Scientist: The target is a DUF1805 domain-containing protein from unclassified Elusimicrobiota.

Target sequence: MRFEEIKVKNGKAWALEVGLKNGSLVMAYAKNGYVMCGYLNMATAEKLGDCAAVVRGVKNAEDLLKGRVVEVSAAASRRGIRPGMSGRAALSKMV

Starting nanobody, numbered sequentially: EVQLVESGGGVVQPGGSLRLSCAASGSIGRPIVRAWYRQAPGKQRELVALIIFNSLTDSADSVKGRFTISRVNAKDTVYLQMNSLRPEDTALYYCYMLLQLGDVIESYWGQGTLVTVSS

Structure prediction before any mutation:
Amino acid sequence: MRFEEIKVKNGKAWALEVGLKNGSLVMAYAKNGYVMCGYLNMATAEKLGDCAAVVRGVKNAEDLLKGRVVEVSAAASRRGIRPGMSGRAALSKMV
Amino acid sequence: EVQLVESGGGVVQPGGSLRLSCAASGSIGRPIVRAWYRQAPGKQRELVALIIFNSLTDSADSVKGRFTISRVNAKDTVYLQMNSLRPEDTALYYCYMLLQLGDVIESYWGQGTLVTVSS
């Protein structure tokens, strides 16, 4: 497991990695939302009203930040977060 | 506003045990990380153990097998059970939480509780 504060444009975020048997759970949190690996249940995030974005095919936080967002929640879309952004760019709009 | 208050620190002989408690004032909402950190004199603050969400736990290699982090479902209290204590475990121990409170995610620190391990 890894948990650490990271810097993003205009603020800070927290990176979290959990080793699983066949992969990793990888997440990054900012004040107003989060970016998550492909384990994210977007339907649940939408029901809760979370500002959430998904990046697939990641093994660690560095991959999450460099990877491309493939899906966003409604709340994330209202913050200008779009598919095709890097995870870091999306996270920076959540500070 | 969430406030964290640690207790259970004290003076103990090498090989002894202590249990630290961290109580939260107010609702902790959707907890993301609950953790214990420590800072020894002249050293940087270091992560000791953590709980992710409500179930996944881990600890630093230096304390693995000796320290156990836990929580009680009905309470917003987190514990650190410290066994087989060593002089190098002497430090100020801090409770930490990363919490989602409604739409906002914030981190919170306690003021610390002192653990002294001396012969």

All structures and binding effects here are computed, not measured.

In the first trial, would D58->V help or hurt? This CDR2 aspartate rests against target M1.

Colleague: Neither, really, by prediction, so the starting design remains the running best. Valine still touches M1, which may make it an adequate stand-in.

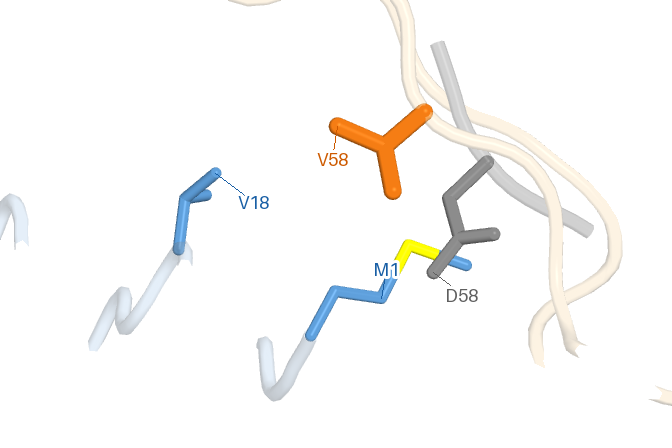
D58->V near target M1 and V18, with the old side chain gray, the new one orange and target residues blue. Dashes in these pictures mark polar contacts in a single prediction; the discussion ignores those that don't recur across predictions.

Scientist: How does D58->L with Q100->K compare with the running best? Q100, in CDR3, hydrogen-bonds to target D50.

Colleague: Its predicted affinity falls far short. Lysine forms a salt bridge with D50, but the binder shifts and leucine leaves M1 for target V18, L20 and L25. Either substitution could be responsible.

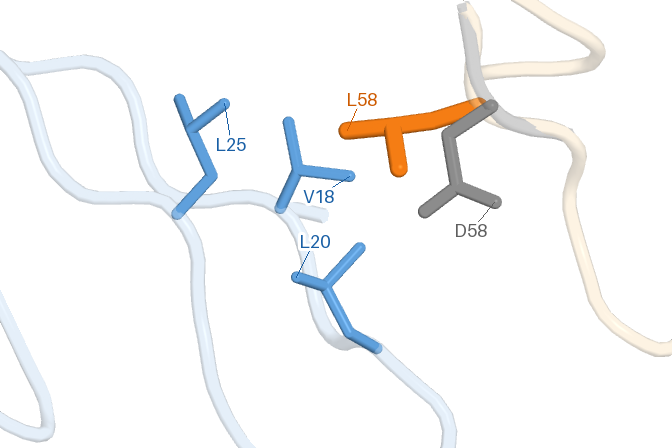
D58->L with target V18, L20 and L25.

Scientist: Is V33->L with L56->G enhancing, neutral or detrimental? V33 in CDR1 contacts target F3 and L16, while L56 in CDR2 grazes target M1 and V18.

Colleague: Strongly detrimental, as modelled. The binder moves, L33 meets target L25 instead, and glycine makes no lasting contact. Extra bulk at 33 may fit poorly, but the two effects cannot be separated.

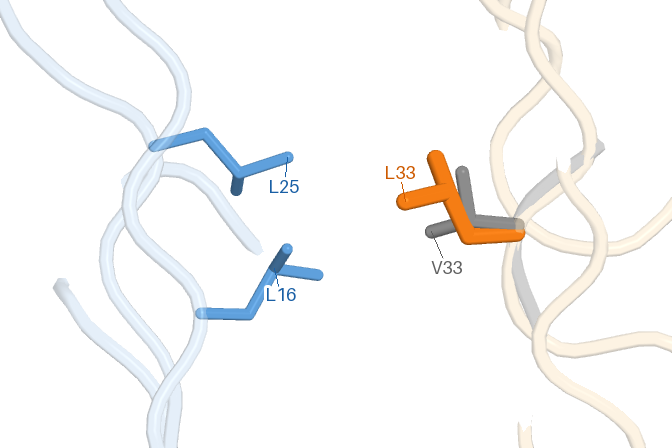
V33->L with target L16 and L25.

Scientist: Would Q100->L alone, replacing that hydrogen-bond partner of target D50, help or hurt?

Colleague: It is predicted to hurt badly. Leucine cannot hydrogen-bond through its side chain and only brushes D50. A greasy group may be unwelcome beside that charge.

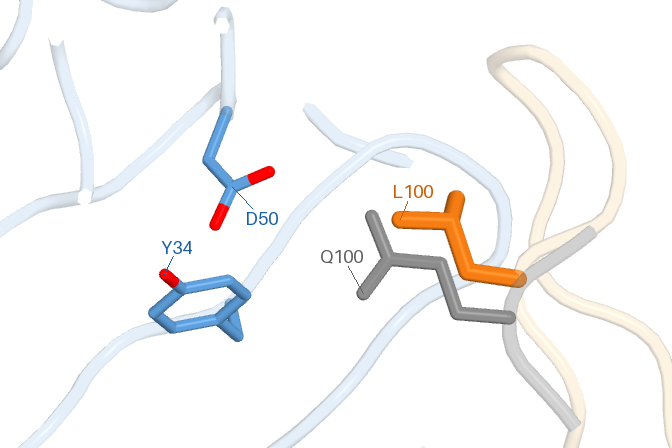
Q100->L near target Y34 and D50.

Scientist: How does D58->G compare, removing the side chain that lies against target M1?

Colleague: It falls well below the running best in predicted affinity. Glycine scarcely reaches M1. Since valine is tolerated, some side chain seems necessary, though glycine's flexibility could also matter.

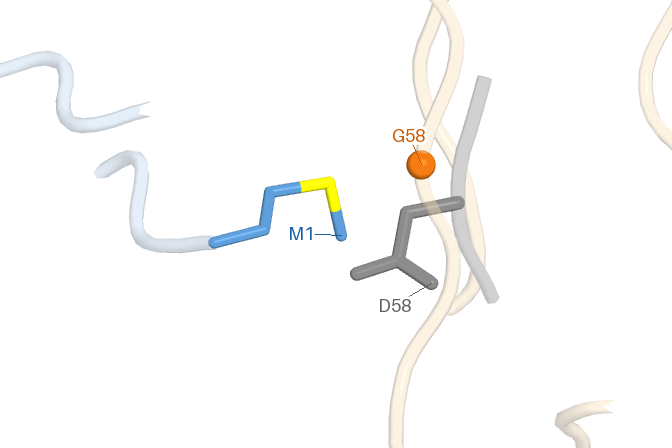
D58->G near target M1.

Scientist: How would you classify T57->S with Q100->D? T57 in CDR2 skims target M1, and Q100 bonds to target D50.

Colleague: Neutral in the predictions, so neither is kept. The binder shifts, leaving serine lightly touching target V18 and G19, and aspartate lightly touching target Y29 and K31. The bond to D50 thus looks dispensable, perhaps offset by a new one from binder D58 to the backbone of G19.

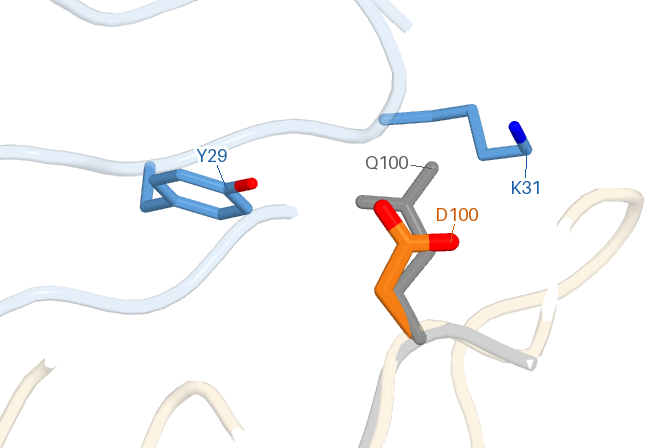
Q100->D near target Y29 and K31.

Scientist: Would L50->V with S107->E help or hurt? L50 in CDR2 is just within reach of target M1 and F3, and S107 in CDR3 lies against target W14.

Colleague: They are expected to hurt greatly. No reliable binding arrangement emerges, so there are no contacts to explain the loss or single out either substitution.

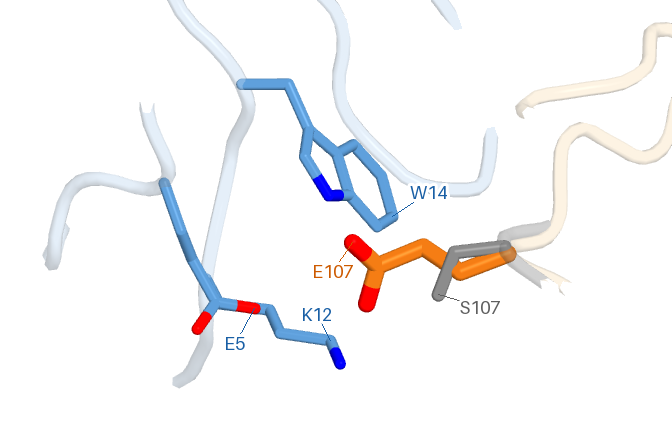
S107->E laid onto the earlier design's pose, near target E5, K12 and W14.

Scientist: How does G102->P with I105->L compare? Both are in CDR3. G102 has no stable contact, while I105 touches target Y29 and K31 and shares a backbone hydrogen bond with K31.

Colleague: It outperforms the running best in predicted affinity, and both substitutions carry forward. Leucine loses the backbone bond but spans target W14, Y29, A30 and K31. As the binder resettles, its L56 meets target L20, though its R30 loses a salt bridge to target D50. Broader packing may help, or proline, still off the target, may stiffen the loop.

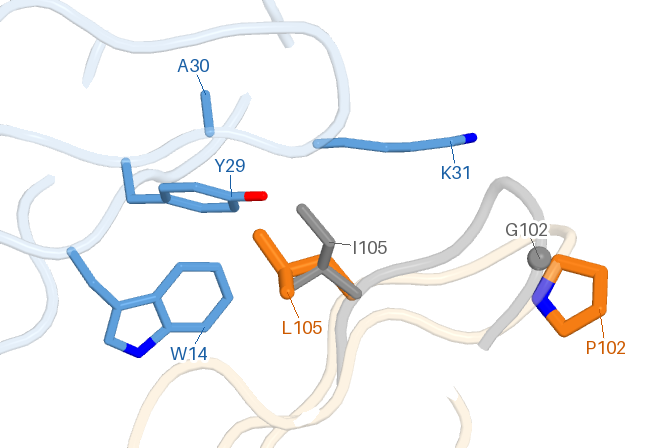
I105->L and G102->P, with target W14, Y29, A30 and K31.

Scientist: Is R34->S enhancing, neutral or detrimental? This CDR1 arginine has no consistent target contact.

Colleague: Neutral, as computed, and not kept. Serine makes none either, which probably explains the indifference.

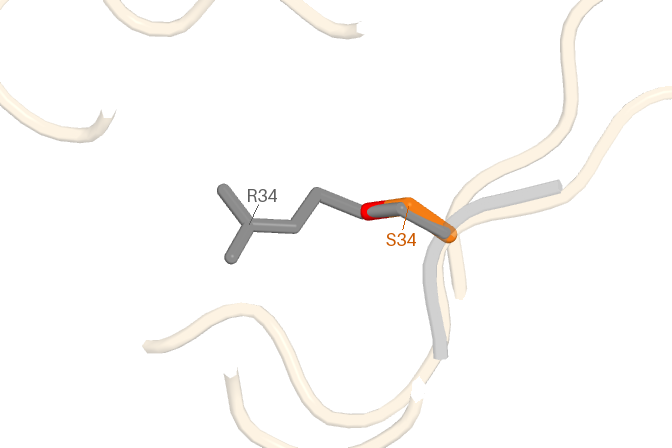
R34->S, with no target residue close enough to draw.

Scientist: Would S55->G help or hurt? This CDR2 serine also lacks a steady contact.

Colleague: It is predicted to help, and joins the running best. Glycine stays off the target, but the salt bridge between binder R30 and target D50 returns. Glycine might ease the CDR2 turn, though the contacts do not establish that.

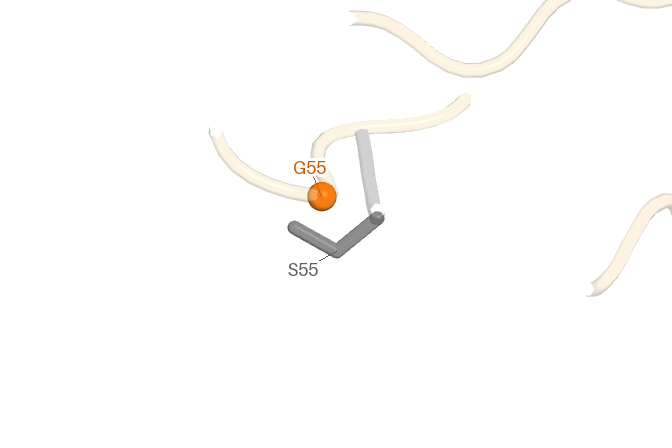
S55->G, with no target residue close enough to draw.

Scientist: How does R34->E compare, reversing the charge at that noncontacting position?

Colleague: It closely matches the running best in predicted affinity and is not adopted. Glutamate also stays clear of the target, so charge here appears unimportant.

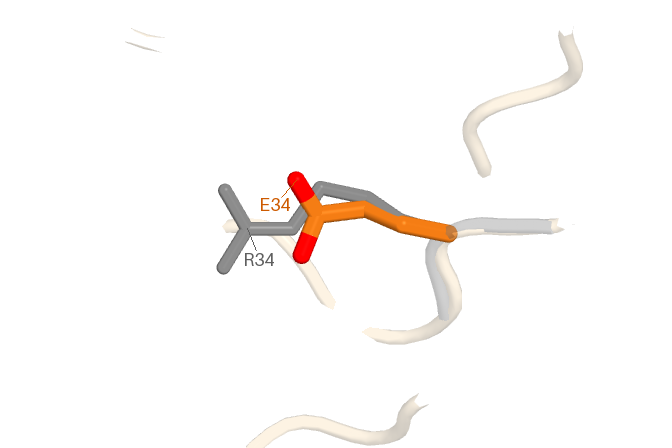
R34->E, with no target residue close enough to draw.

Scientist: How would you classify I52->P with S107->L? I52 in CDR2 sits against target L16, V18 and L25, while S107 now only grazes target W14.

Colleague: Severely detrimental, by prediction. Leucine reaches target F3 and W14, but proline loses L25. Proline may also distort CDR2, although neither substitution is tested alone.

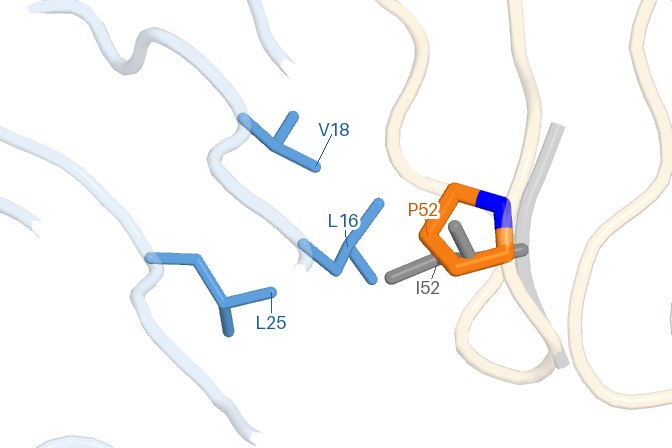
I52->P with target L16, V18 and L25.

Scientist: Would V33->P help or hurt, given valine's contacts with target F3 and L16?

Colleague: It hurts a great deal in the model. Proline keeps F3 but loses L16, and binder E106 loses a salt bridge to target K12. Binder Q100 gains a hydrogen bond to the backbone of target K31, apparently too little to compensate. Valine's shape seems to suit this hydrophobic spot.

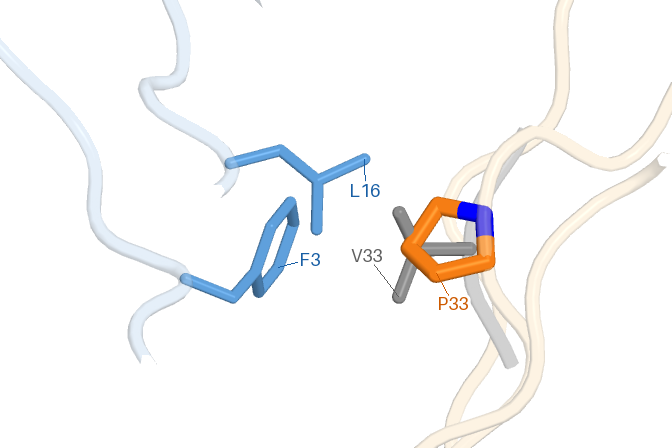
V33->P with target F3 and L16.

Scientist: How does L56->I compare? The leucine now leans on target L20.

Colleague: Its predicted affinity falls short. Isoleucine also touches L20, so the contacts don't explain it. Branching nearer the backbone may suit this loop less well.

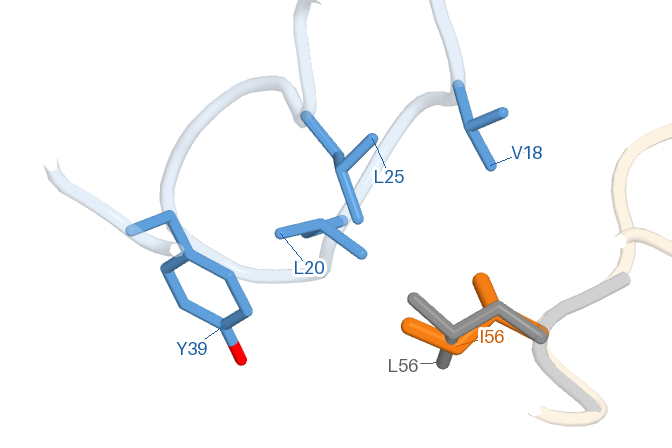
L56->I near target V18, L20, L25 and Y39.

Scientist: Is D58->I enhancing, neutral or detrimental? In the running best, the aspartate touches target M1 and hydrogen-bonds to the backbone of target G19.

Colleague: Strongly detrimental, as predicted binding goes. Isoleucine gives up both for target L20 and L25, and the displaced binder loses V33's contacts with target F3 and L16. This resembles the shift in the D58->L variant, suggesting that larger hydrophobic residues here draw the binder out of place.

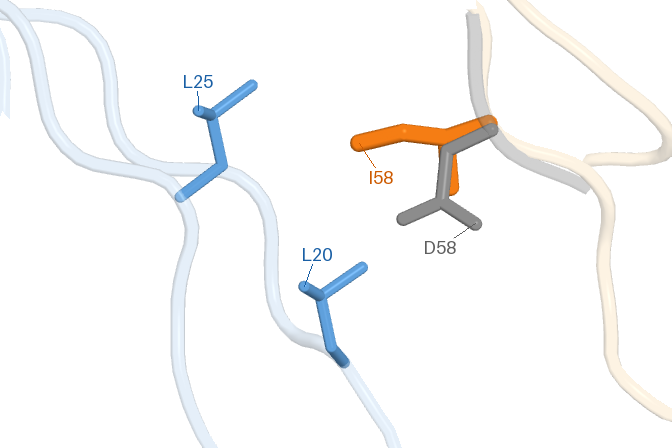
D58->I with target L20 and L25.

Scientist: Would L105->Y with S107->G help or hurt? L105 covers target W14, Y29, A30 and K31, and S107 brushes W14.

Colleague: Neither, really, in the predictions, so they are not kept. Tyrosine trades W14 for target G33 and Y34 and restores the backbone bond to K31, while glycine stays marginal. Binder A35 and Y37 reach target F3, but binder R30 loses its salt bridge. Gains and losses may cancel.

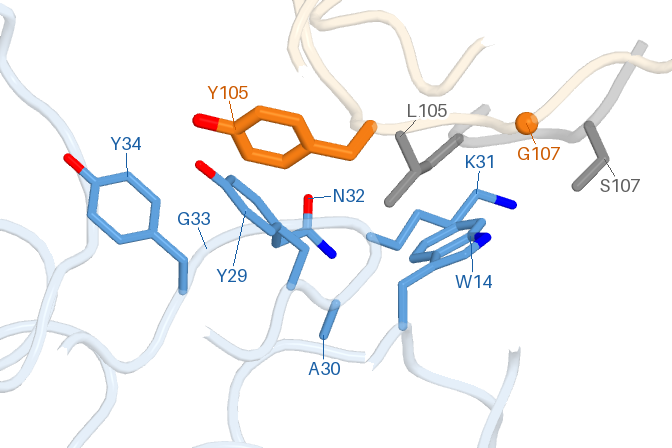
L105->Y and S107->G, with target W14, Y29, A30, K31, N32, G33 and Y34.

Scientist: Which design is best overall?

Colleague: The one carrying S55->G, G102->P and I105->L, predicted to bind far better than the start, with a confidently modelled interface.

Final sequence: EVQLVESGGGVVQPGGSLRLSCAASGSIGRPIVRAWYRQAPGKQRELVALIIFNGLTDSADSVKGRFTISRVNAKDTVYLQMNSLRPEDTALYYCYMLLQLPDVLESYWGQGTLVTVSS

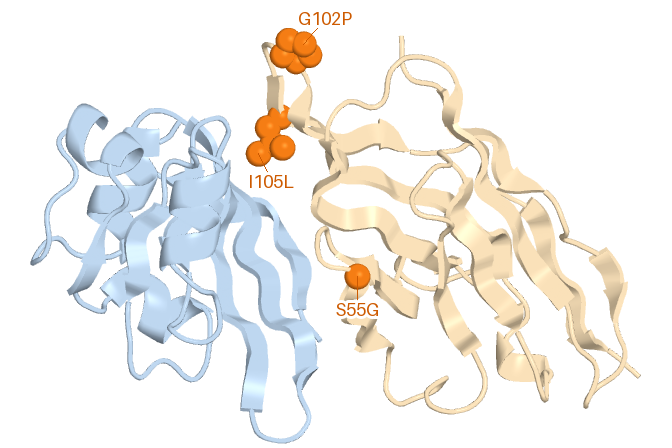
The final complex, with the target pale blue, the binder pale orange and side chains that differ from the start as orange spheres.

Scientist: What does this target want from a binder?

Colleague: The predictions favor well-fitted hydrophobic side chains against its strands. Binder V33, I52, Y96 and L98 cover target F3, W14, L16, V18 and L25, while binder I32 and F53 meet target Y29. Position 105 takes leucine, or tyrosine when paired with G107, and position 56 prefers leucine to isoleucine.

Polar contacts complete the modelled interface: binder D58 with the backbone of target G19, binder R30 with target D50, and binder E106 with target K12. Away from the target, glycine at binder position 55 is favored, proline at 102 accompanies a gain, and 34 is permissive.

On the binder, the predictions argue against glycine or large hydrophobic residues at 58, leucine at 100, and proline at 33 or possibly 52. New hydrophobic contacts are no guarantee of better predicted binding when they displace existing ones.